# Designing a nanobody against a phage tail assembly protein

The target is a phage tail assembly protein from Fusobacteriaceae.

Target sequence: MKETNETEDKNIEEKAETQPKNIKPKIELKEDKVIVTLGGPITFNGEKIGKIELDFNSITGAEICEAESESLGKFFTPLPDVNYSTAYQAAIAAKASGIPFEAILELKSKDFRVITECTKGFLLG

Starting nanobody, numbered sequentially: QVQLVESGGGSVQAGGSLRLSCAASGNTSSIFIMGWFRQAPGKEREGVAALLISLGYEYYADSVKGRFTVSLDNAKNTVYLQMNSLKPEDTALYYCAAYGSSSGGGGGGRKSTLYWGQGTQVTVSA

Computed backbone of the complex, before any changes:
């Protein structure tokens, strides 16, 4: 009990202490796309995600409808304009990047905020 | 349409400072990201700094962090790159870039466009 507990605590602390210092996302502009290199890469369904490429010009009307449906079906936010909904912004970012909506929702907070603010800029521009 | 004009480049000795300016004109309210890029001779163009306007989020390449500062003057539609403690390795052609969004024709969707300036030369001598 004592030895096992100390080992588990040390391993947890050691892993937390070795997290990358580069916690800030990187923003690049290339070929009319916004490329965000994540400060905190994630793994989703066994796939590592460290970079998100936002191609807002690729989004179809069907994808806009799907994004609205997906965001409202998961998070209802009583906003006068859905373009200010963070959930909707995340769902649009999912369509712009081809990254699943659920994976966008698993991003670390700093990465998520950069992604949704880029998307808000597109939506409200 | 958005037009970007850089200025402020020049020659300076190592340890010196320069301030680059990028004046934006046209549909400037559509711009939501601005950035500075550079290309040294024989090297690929690299990002130097970026500004996500809505958050005031500033990103800097590791090679310039702590020495360069990006800022925006909304009244003049001008973004600046203050470059301090310059090194010979900072010698490059510096470009301003802006990413903007505007309504598409026919009520379809929004379109995003990346605009580039023509570049301004920065030369840092030892």
């Amino acid at each position: 009990m004592k030895e096992t507990n100390e080992t588990e605590d040390k391993n947890i602390e050691e892993k937390a202490e070795t997290q990358p210092k580069n916690i800030k996302p990187k923003i690049e502009l290339k070929e009319d796309k916004v490329i965000v290199t994540l400060g905190g890469p994630i793994t989703f369904n066994g796939e590592k995600i460290g970079k998100i490429e936002l191609d807002f010009n690729s989004i179809t009307g069907a994808e806009i409808c799907e994004a609205e449906s997906e965001s409202l079906g998961k998070f209802f936010t009583p906003l006068p304009d859905v373009n200010y909904s963070t959930a909707y912004q995340a769902a649009i970012a999912a369509k712009a990047s081809g990254i699943p909506f659920e994976a966008i929702l698993e991003l670390k907070s700093k990465d998520f905020r950069v992604i949704t603010e880029c998307t808000k800029g597109f939506l409200l521009g | 349409q958005v037009q970007l004009v850089e200025s402020g480049g020049g020659s300076v000795q190592a340890g010196g400072s320069l301030r680059l300016s990028c004046a934006a004109s046209g549909n400037t309210s559509s711009i939501f990201i601005m950035g500075w890029f550079r290309q040294a001779p024989g090297k690929e163009r690299e990002g130097v700094a970026a500004l996500l306007i809505s958050l005031g989020y500033e990103y800097y390449a590791d090679s310039v962090k702590g020495r360069f500062t990006v800022s925006l003057d909304n009244a003049k539609n001008t973004v600046y790159l203050q470059m301090n403690s310059l090194k010979p390795e900072d010698t490059a052609l510096y470009y301003c870039a802006a990413y903007g969004s505007s309504s598409g024709g026919g009520g379809g969707g929004r379109k995003s466009t990346l605009y580039w300036g023509q570049g301004t030369q920065v030369t840092v001598s030892a």

All structures and binding outcomes here are computed predictions, not laboratory measurements.

Step 1. With Phe32Ser, Leu55Ile and Tyr99Asp in the binder, predicted binding is much weaker. In the starting design, Phe32 of CDR1 rests on the target's helical Cys118, Gly121 and Phe122, and Leu55 of CDR2 on its Arg113 and Glu117. Tyr99 of CDR3 covers target Leu29, Asp32 and Val34. The variant has no reliable placement, plausibly because small polar groups replace two rings that cover largely nonpolar surface.

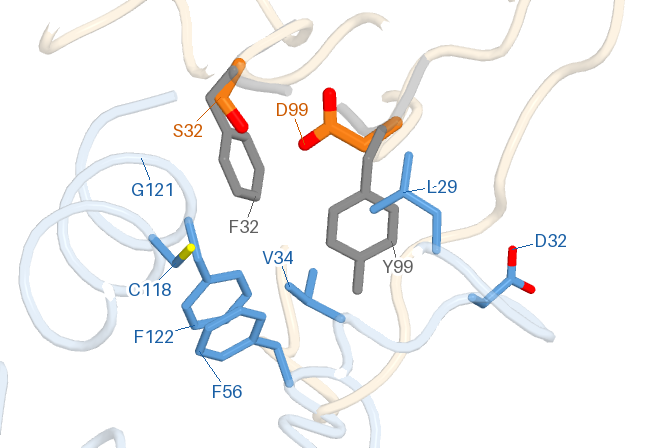
Tyr99Asp and Phe32Ser, overlaid on the earlier design's pose near target Leu29, Asp32 and Phe122, with old side chains gray, new ones orange and target residues blue. Here and below, any dashes link polar atoms that lie close in one sampled model; only those that persist from model to model count as bonds in the text.

Step 2. Ile33Tyr and Tyr99Ser are expected to reduce affinity sharply. The binder's Ile33, in CDR1, meets target Ile27, Leu29 and Val34, a hydrophobic strand surface shared with Tyr99. The variant's position is too uncertain to assign contacts. Tyrosine may crowd that surface, or serine leave it uncovered. The starting design remains the current lead.

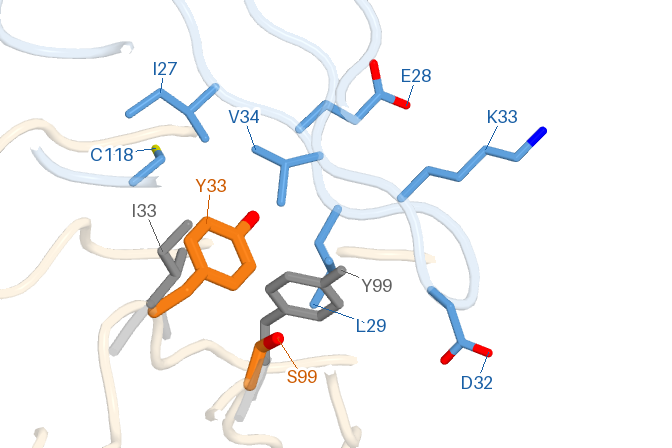
Ile33Tyr and Tyr99Ser beside target Ile27, Leu29 and Val34.

Step 3. Gly109Leu, Lys111Arg and Ser112Ala, all in CDR3, greatly improve the modelled interface. Arg111 settles against target Asn57, which the lysine only grazed. Ala112 keeps the backbone hydrogen bond to Asn57 and adds contact with target Phe122, a suitable partner for a methyl group. Leu109, like the glycine, makes no consistent contact here. The individual contributions cannot be separated, and all three enter the current lead.

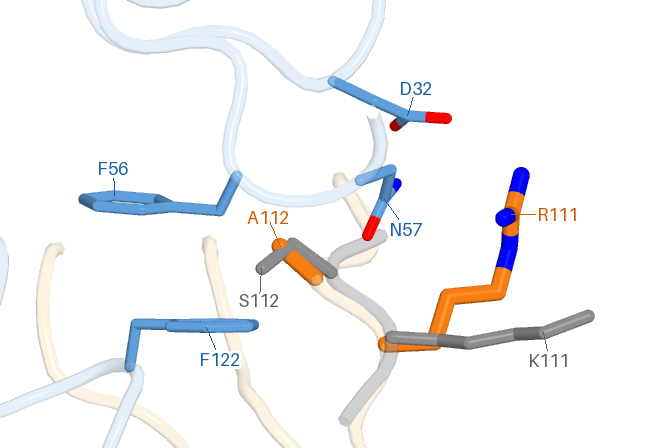
Ser112Ala and Lys111Arg near target Asn57 and Phe122.

Step 4. The predicted effect of Leu55Ile with Ser103Arg is positive. Ile55 lies along target Arg113 and Glu117 as leucine did, while the binder's Leu52 gains contact with Glu117. Position 103, in CDR3, has no lasting contact before or after. These small differences do not clearly explain the gain. Both mutations are kept.

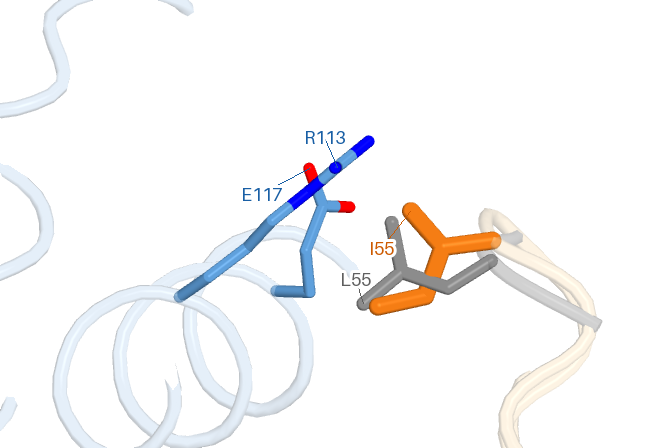
Leu55Ile against target Arg113 and Glu117.

Step 5. Under Leu52Phe, Tyr57Glu and Tyr99Trp, the modelled interface deteriorates severely. Phe52 in CDR2 keeps leucine's target partners, Ile27, Val114, Glu117 and Cys118, and Trp99 loses tyrosine's contact with target Phe56 and its hydrogen bond to the Asp32 backbone. Glu57 forms a salt bridge with target Arg113 but gives up the ring's contacts with Lys24, Pro25, Ile27 and Val114, and its hydrogen bond to the Pro25 backbone. An ion pair is probably poor compensation for so much packing.

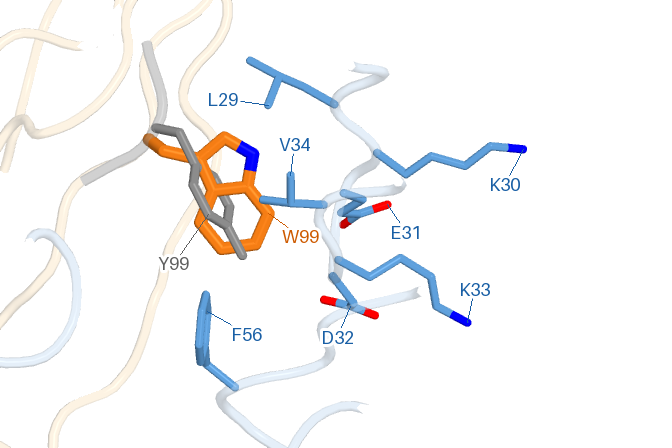
Tyr99Trp near target Leu29, Asp32, Val34 and Phe56.

Step 6. Phe32Trp together with Leu52Gly makes predicted binding far weaker. Both original side chains touch the target helix at Cys118, and the variant yields no dependable binding geometry. Glycine presumably leaves a hollow between strand and helix, and tryptophan may be too bulky.

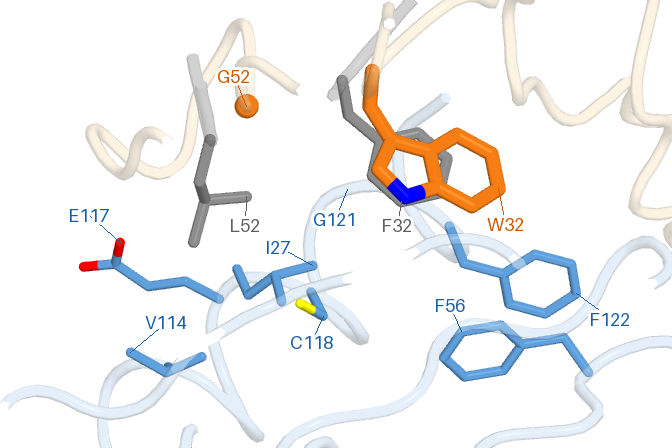
Phe32Trp and Leu52Gly around target Ile27, Cys118 and Phe122.

Step 7. Tyr99Leu, Ser102Tyr and Ala112Pro have a strongly negative predicted effect. Leu99 touches only target Leu29, and Tyr102 finds no stable partner. Pro112 contacts more target residues than alanine but loses the backbone hydrogen bond to Asn57, while the binder's Leu114 loses its own to target Asp32. Proline, rigid and lacking an amide hydrogen, may disturb this stretch of CDR3.

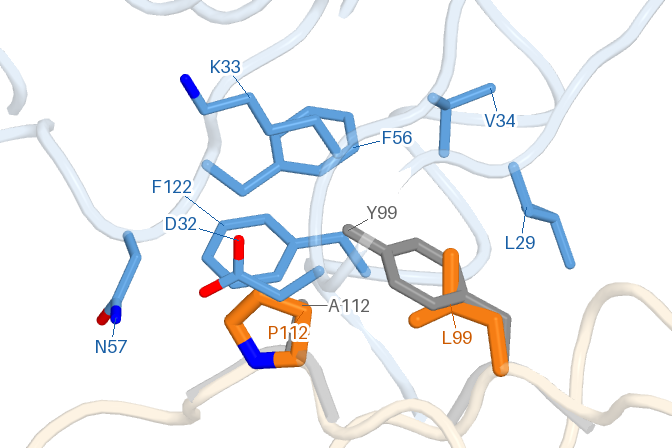
Tyr99Leu and Ala112Pro near target Leu29, Asp32 and Asn57.

Step 8. Thr113Ser leaves predicted binding essentially unchanged. Either residue at this CDR3 position only brushes target Asp32, so the methyl group seems to matter little. The current lead keeps threonine.

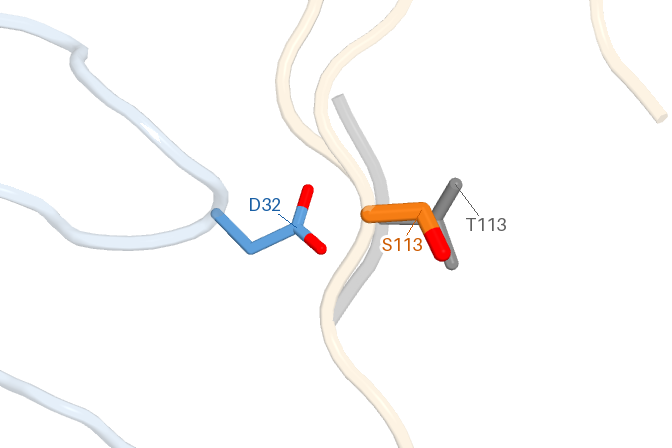
Thr113Ser beside target Asp32.

Step 9. On its own, Tyr99Leu is expected to enhance affinity. Leucine keeps contact with target Leu29 and Asp32 but gives up Lys33, Val34, Phe56 and the hydrogen bond. Elsewhere, the binder's Arg111 gains a salt bridge to target Asp32, and its Ala50 and Tyr59 reach target Ile27 and Pro25, respectively. A smaller hydrophobic side chain may let the loops seat better. The mutation joins the current lead, and the loss in step 7 now points to Ala112Pro, Ser102Tyr or their combination with it.

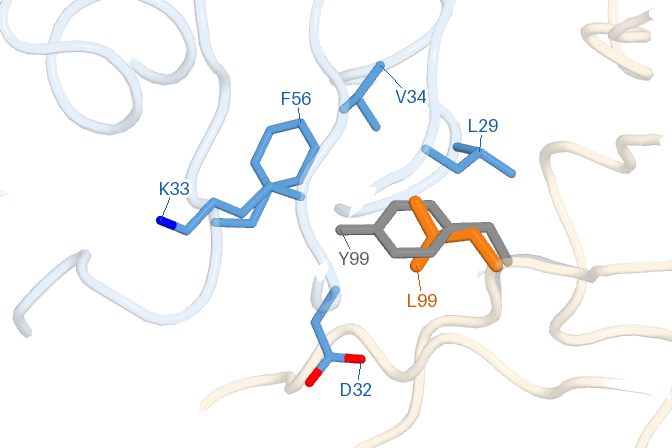
Tyr99Leu near target Leu29, Asp32 and Val34.

Step 10. Predicted binding is weaker with Gly35Gln and Leu52Phe. Where the CDR1 glycine scarcely reached target Leu29, glutamine hydrogen-bonds to the backbone of Ile27 and Leu29. Phe52 again keeps leucine's partners. However, the binder's Ser54 loses its hydrogen bond to target Glu117, and Ala50 and Ile55 lose packing contacts, suggesting that the added bulk displaces CDR2.

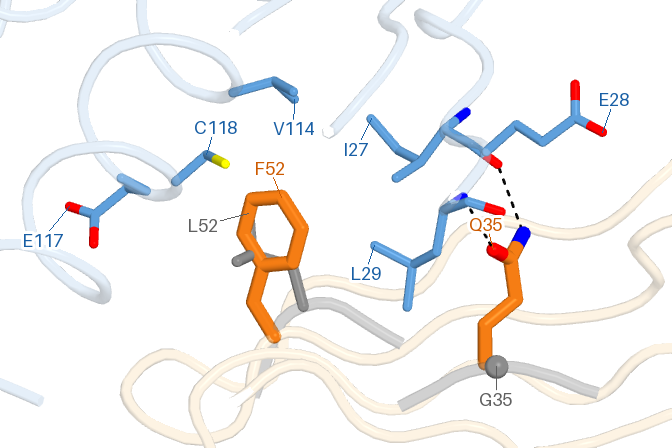
Leu52Phe and Gly35Gln among target Ile27, Leu29 and Glu117.

Step 11. Leu52Thr and Tyr57His cause a large deterioration in the modelled interface. Thr52 withdraws from the target helix and hardly reaches Ile27. His57 retains only target Val114, losing the other contacts and the hydrogen bond to Pro25. The binder's Glu58 also loses its backbone bond to target Lys24. These shorter, more polar side chains appear unable to span strand and helix.

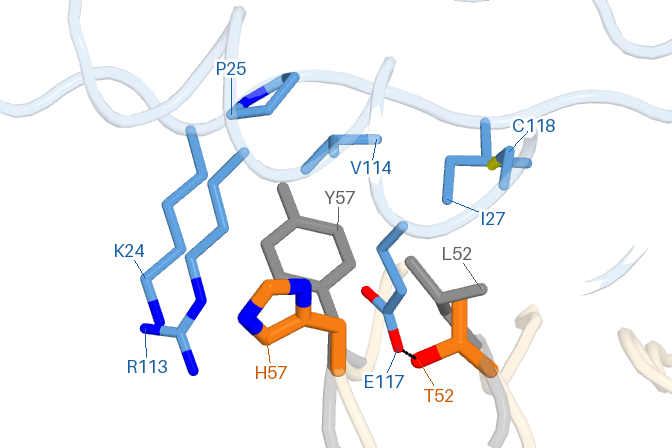
Tyr57His and Leu52Thr near target Pro25, Ile27 and Val114.

Step 12. Phe32His with Arg111Leu is expected to reduce affinity greatly. Of phenylalanine's target partners, Phe56, Cys118, Gly121 and Phe122, histidine keeps only Gly121. Leu111 still touches target Asn57 but cannot form the salt bridge to Asp32. Either the lost hydrophobic packing or the lost charge pairing could be responsible.

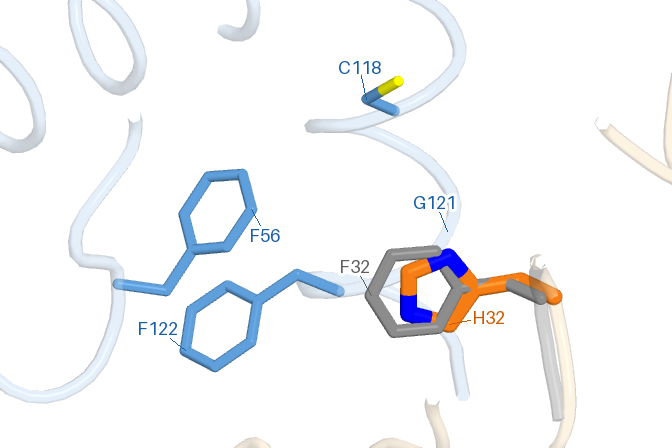
Phe32His beside target Phe56, Cys118, Gly121 and Phe122.

Step 13. For Gly35Asp and Ser101Asp, the predicted effect is negative. Asp35 gains a hydrogen bond to the target's Leu29 backbone, but Asp101 in CDR3 loses serine's packing and hydrogen bond with target Phe122. The binder's Arg111 also loses its salt bridge. Carboxylates are costly to desolvate and probably suit these largely nonpolar surroundings poorly.

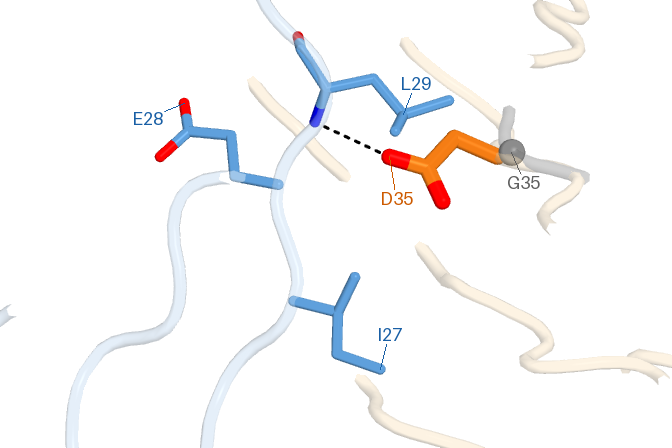
Gly35Asp next to target Ile27, Glu28 and Leu29.

Step 14. Ser29Asp and Ile33Ala have a roughly neutral predicted effect. Position 29 of CDR1 stays at the margin, near target Gly125. Ala33 keeps target Leu29 but loses Val34, suggesting that isoleucine's full bulk is dispensable. Neither mutation is adopted.

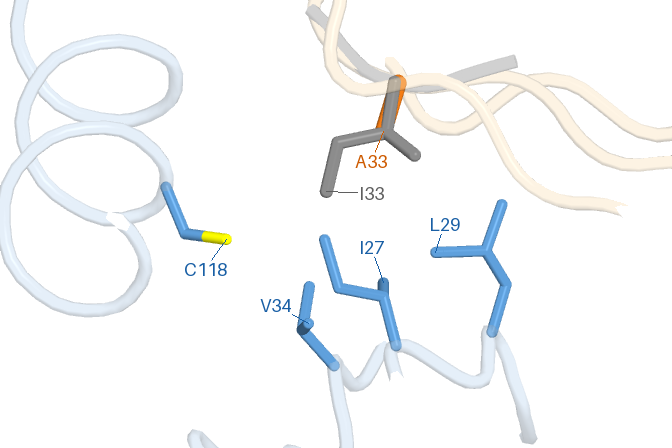
Ile33Ala near target Leu29 and Val34.

Step 15. The modelled interface deteriorates with Tyr59His, Ser101Lys and Leu114Val. His59 in CDR2 keeps target Lys26 but loses Pro25. Lys101 still lies against target Phe122, with its hydrogen bonding moved to the Gly121 and Leu124 backbone. Val114 of the binder touches target Glu31 instead of Leu29 and Lys30, and loses the backbone bond to Asp32. The new bonds apparently do not offset these losses.

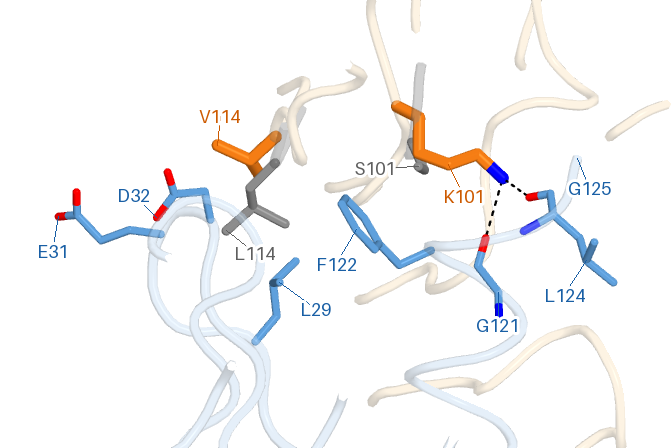
Ser101Lys and Leu114Val near target Leu29, Glu31, Gly121 and Phe122.

The best design overall is the one from step 9, carrying Leu55Ile, Tyr99Leu, Ser103Arg, Gly109Leu, Lys111Arg and Ser112Ala. Its interface is modelled with confidence, with Leu109 now touching target Ile64, and its predicted binding is much stronger than the starting design's.

Final sequence: QVQLVESGGGSVQAGGSLRLSCAASGNTSSIFIMGWFRQAPGKEREGVAALLISIGYEYYADSVKGRFTVSLDNAKNTVYLQMNSLKPEDTALYYCAALGSSRGGGGGLRRATLYWGQGTQVTVSA

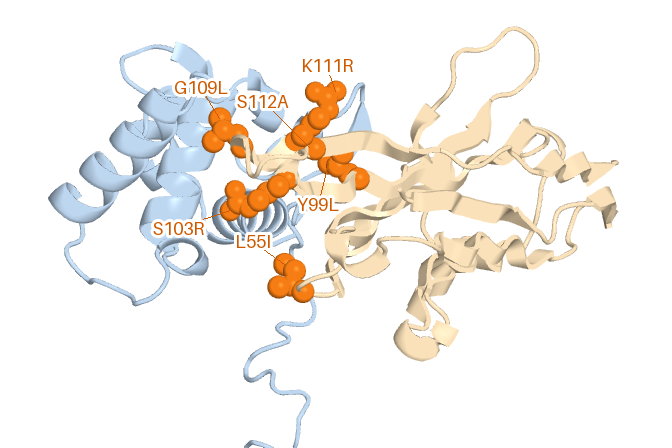
The final complex, with the target pale blue, the binder pale orange and side chains that differ from the start as orange spheres.

The predictions favor hydrophobic side chains of the right size across the target's strands and last helix. On the binder, that means phenylalanine at 32 against target Cys118 and Phe122, leucine at 52 and tyrosine at 57 between target Ile27 and Val114, and leucines at 99 and 114 over target Leu29. Polar anchors complete the fit: Ser54 to target Glu117, Ser101 and Arg110 to the Phe122 backbone, Arg111 to Asp32, and the backbone of Ala112 and Leu114 to Asn57 and Asp32. Binder positions 29 and 113 appear tolerant, and 33 accepts alanine.

The predictions disfavor replacing Phe32, Leu52 or Tyr57, enlarging Gly35, putting a charge at 99 or 101, and introducing proline at 112, although each was tested only alongside other mutations. Variants that gain a hydrogen bond or salt bridge while giving up established packing generally fare worse in the models.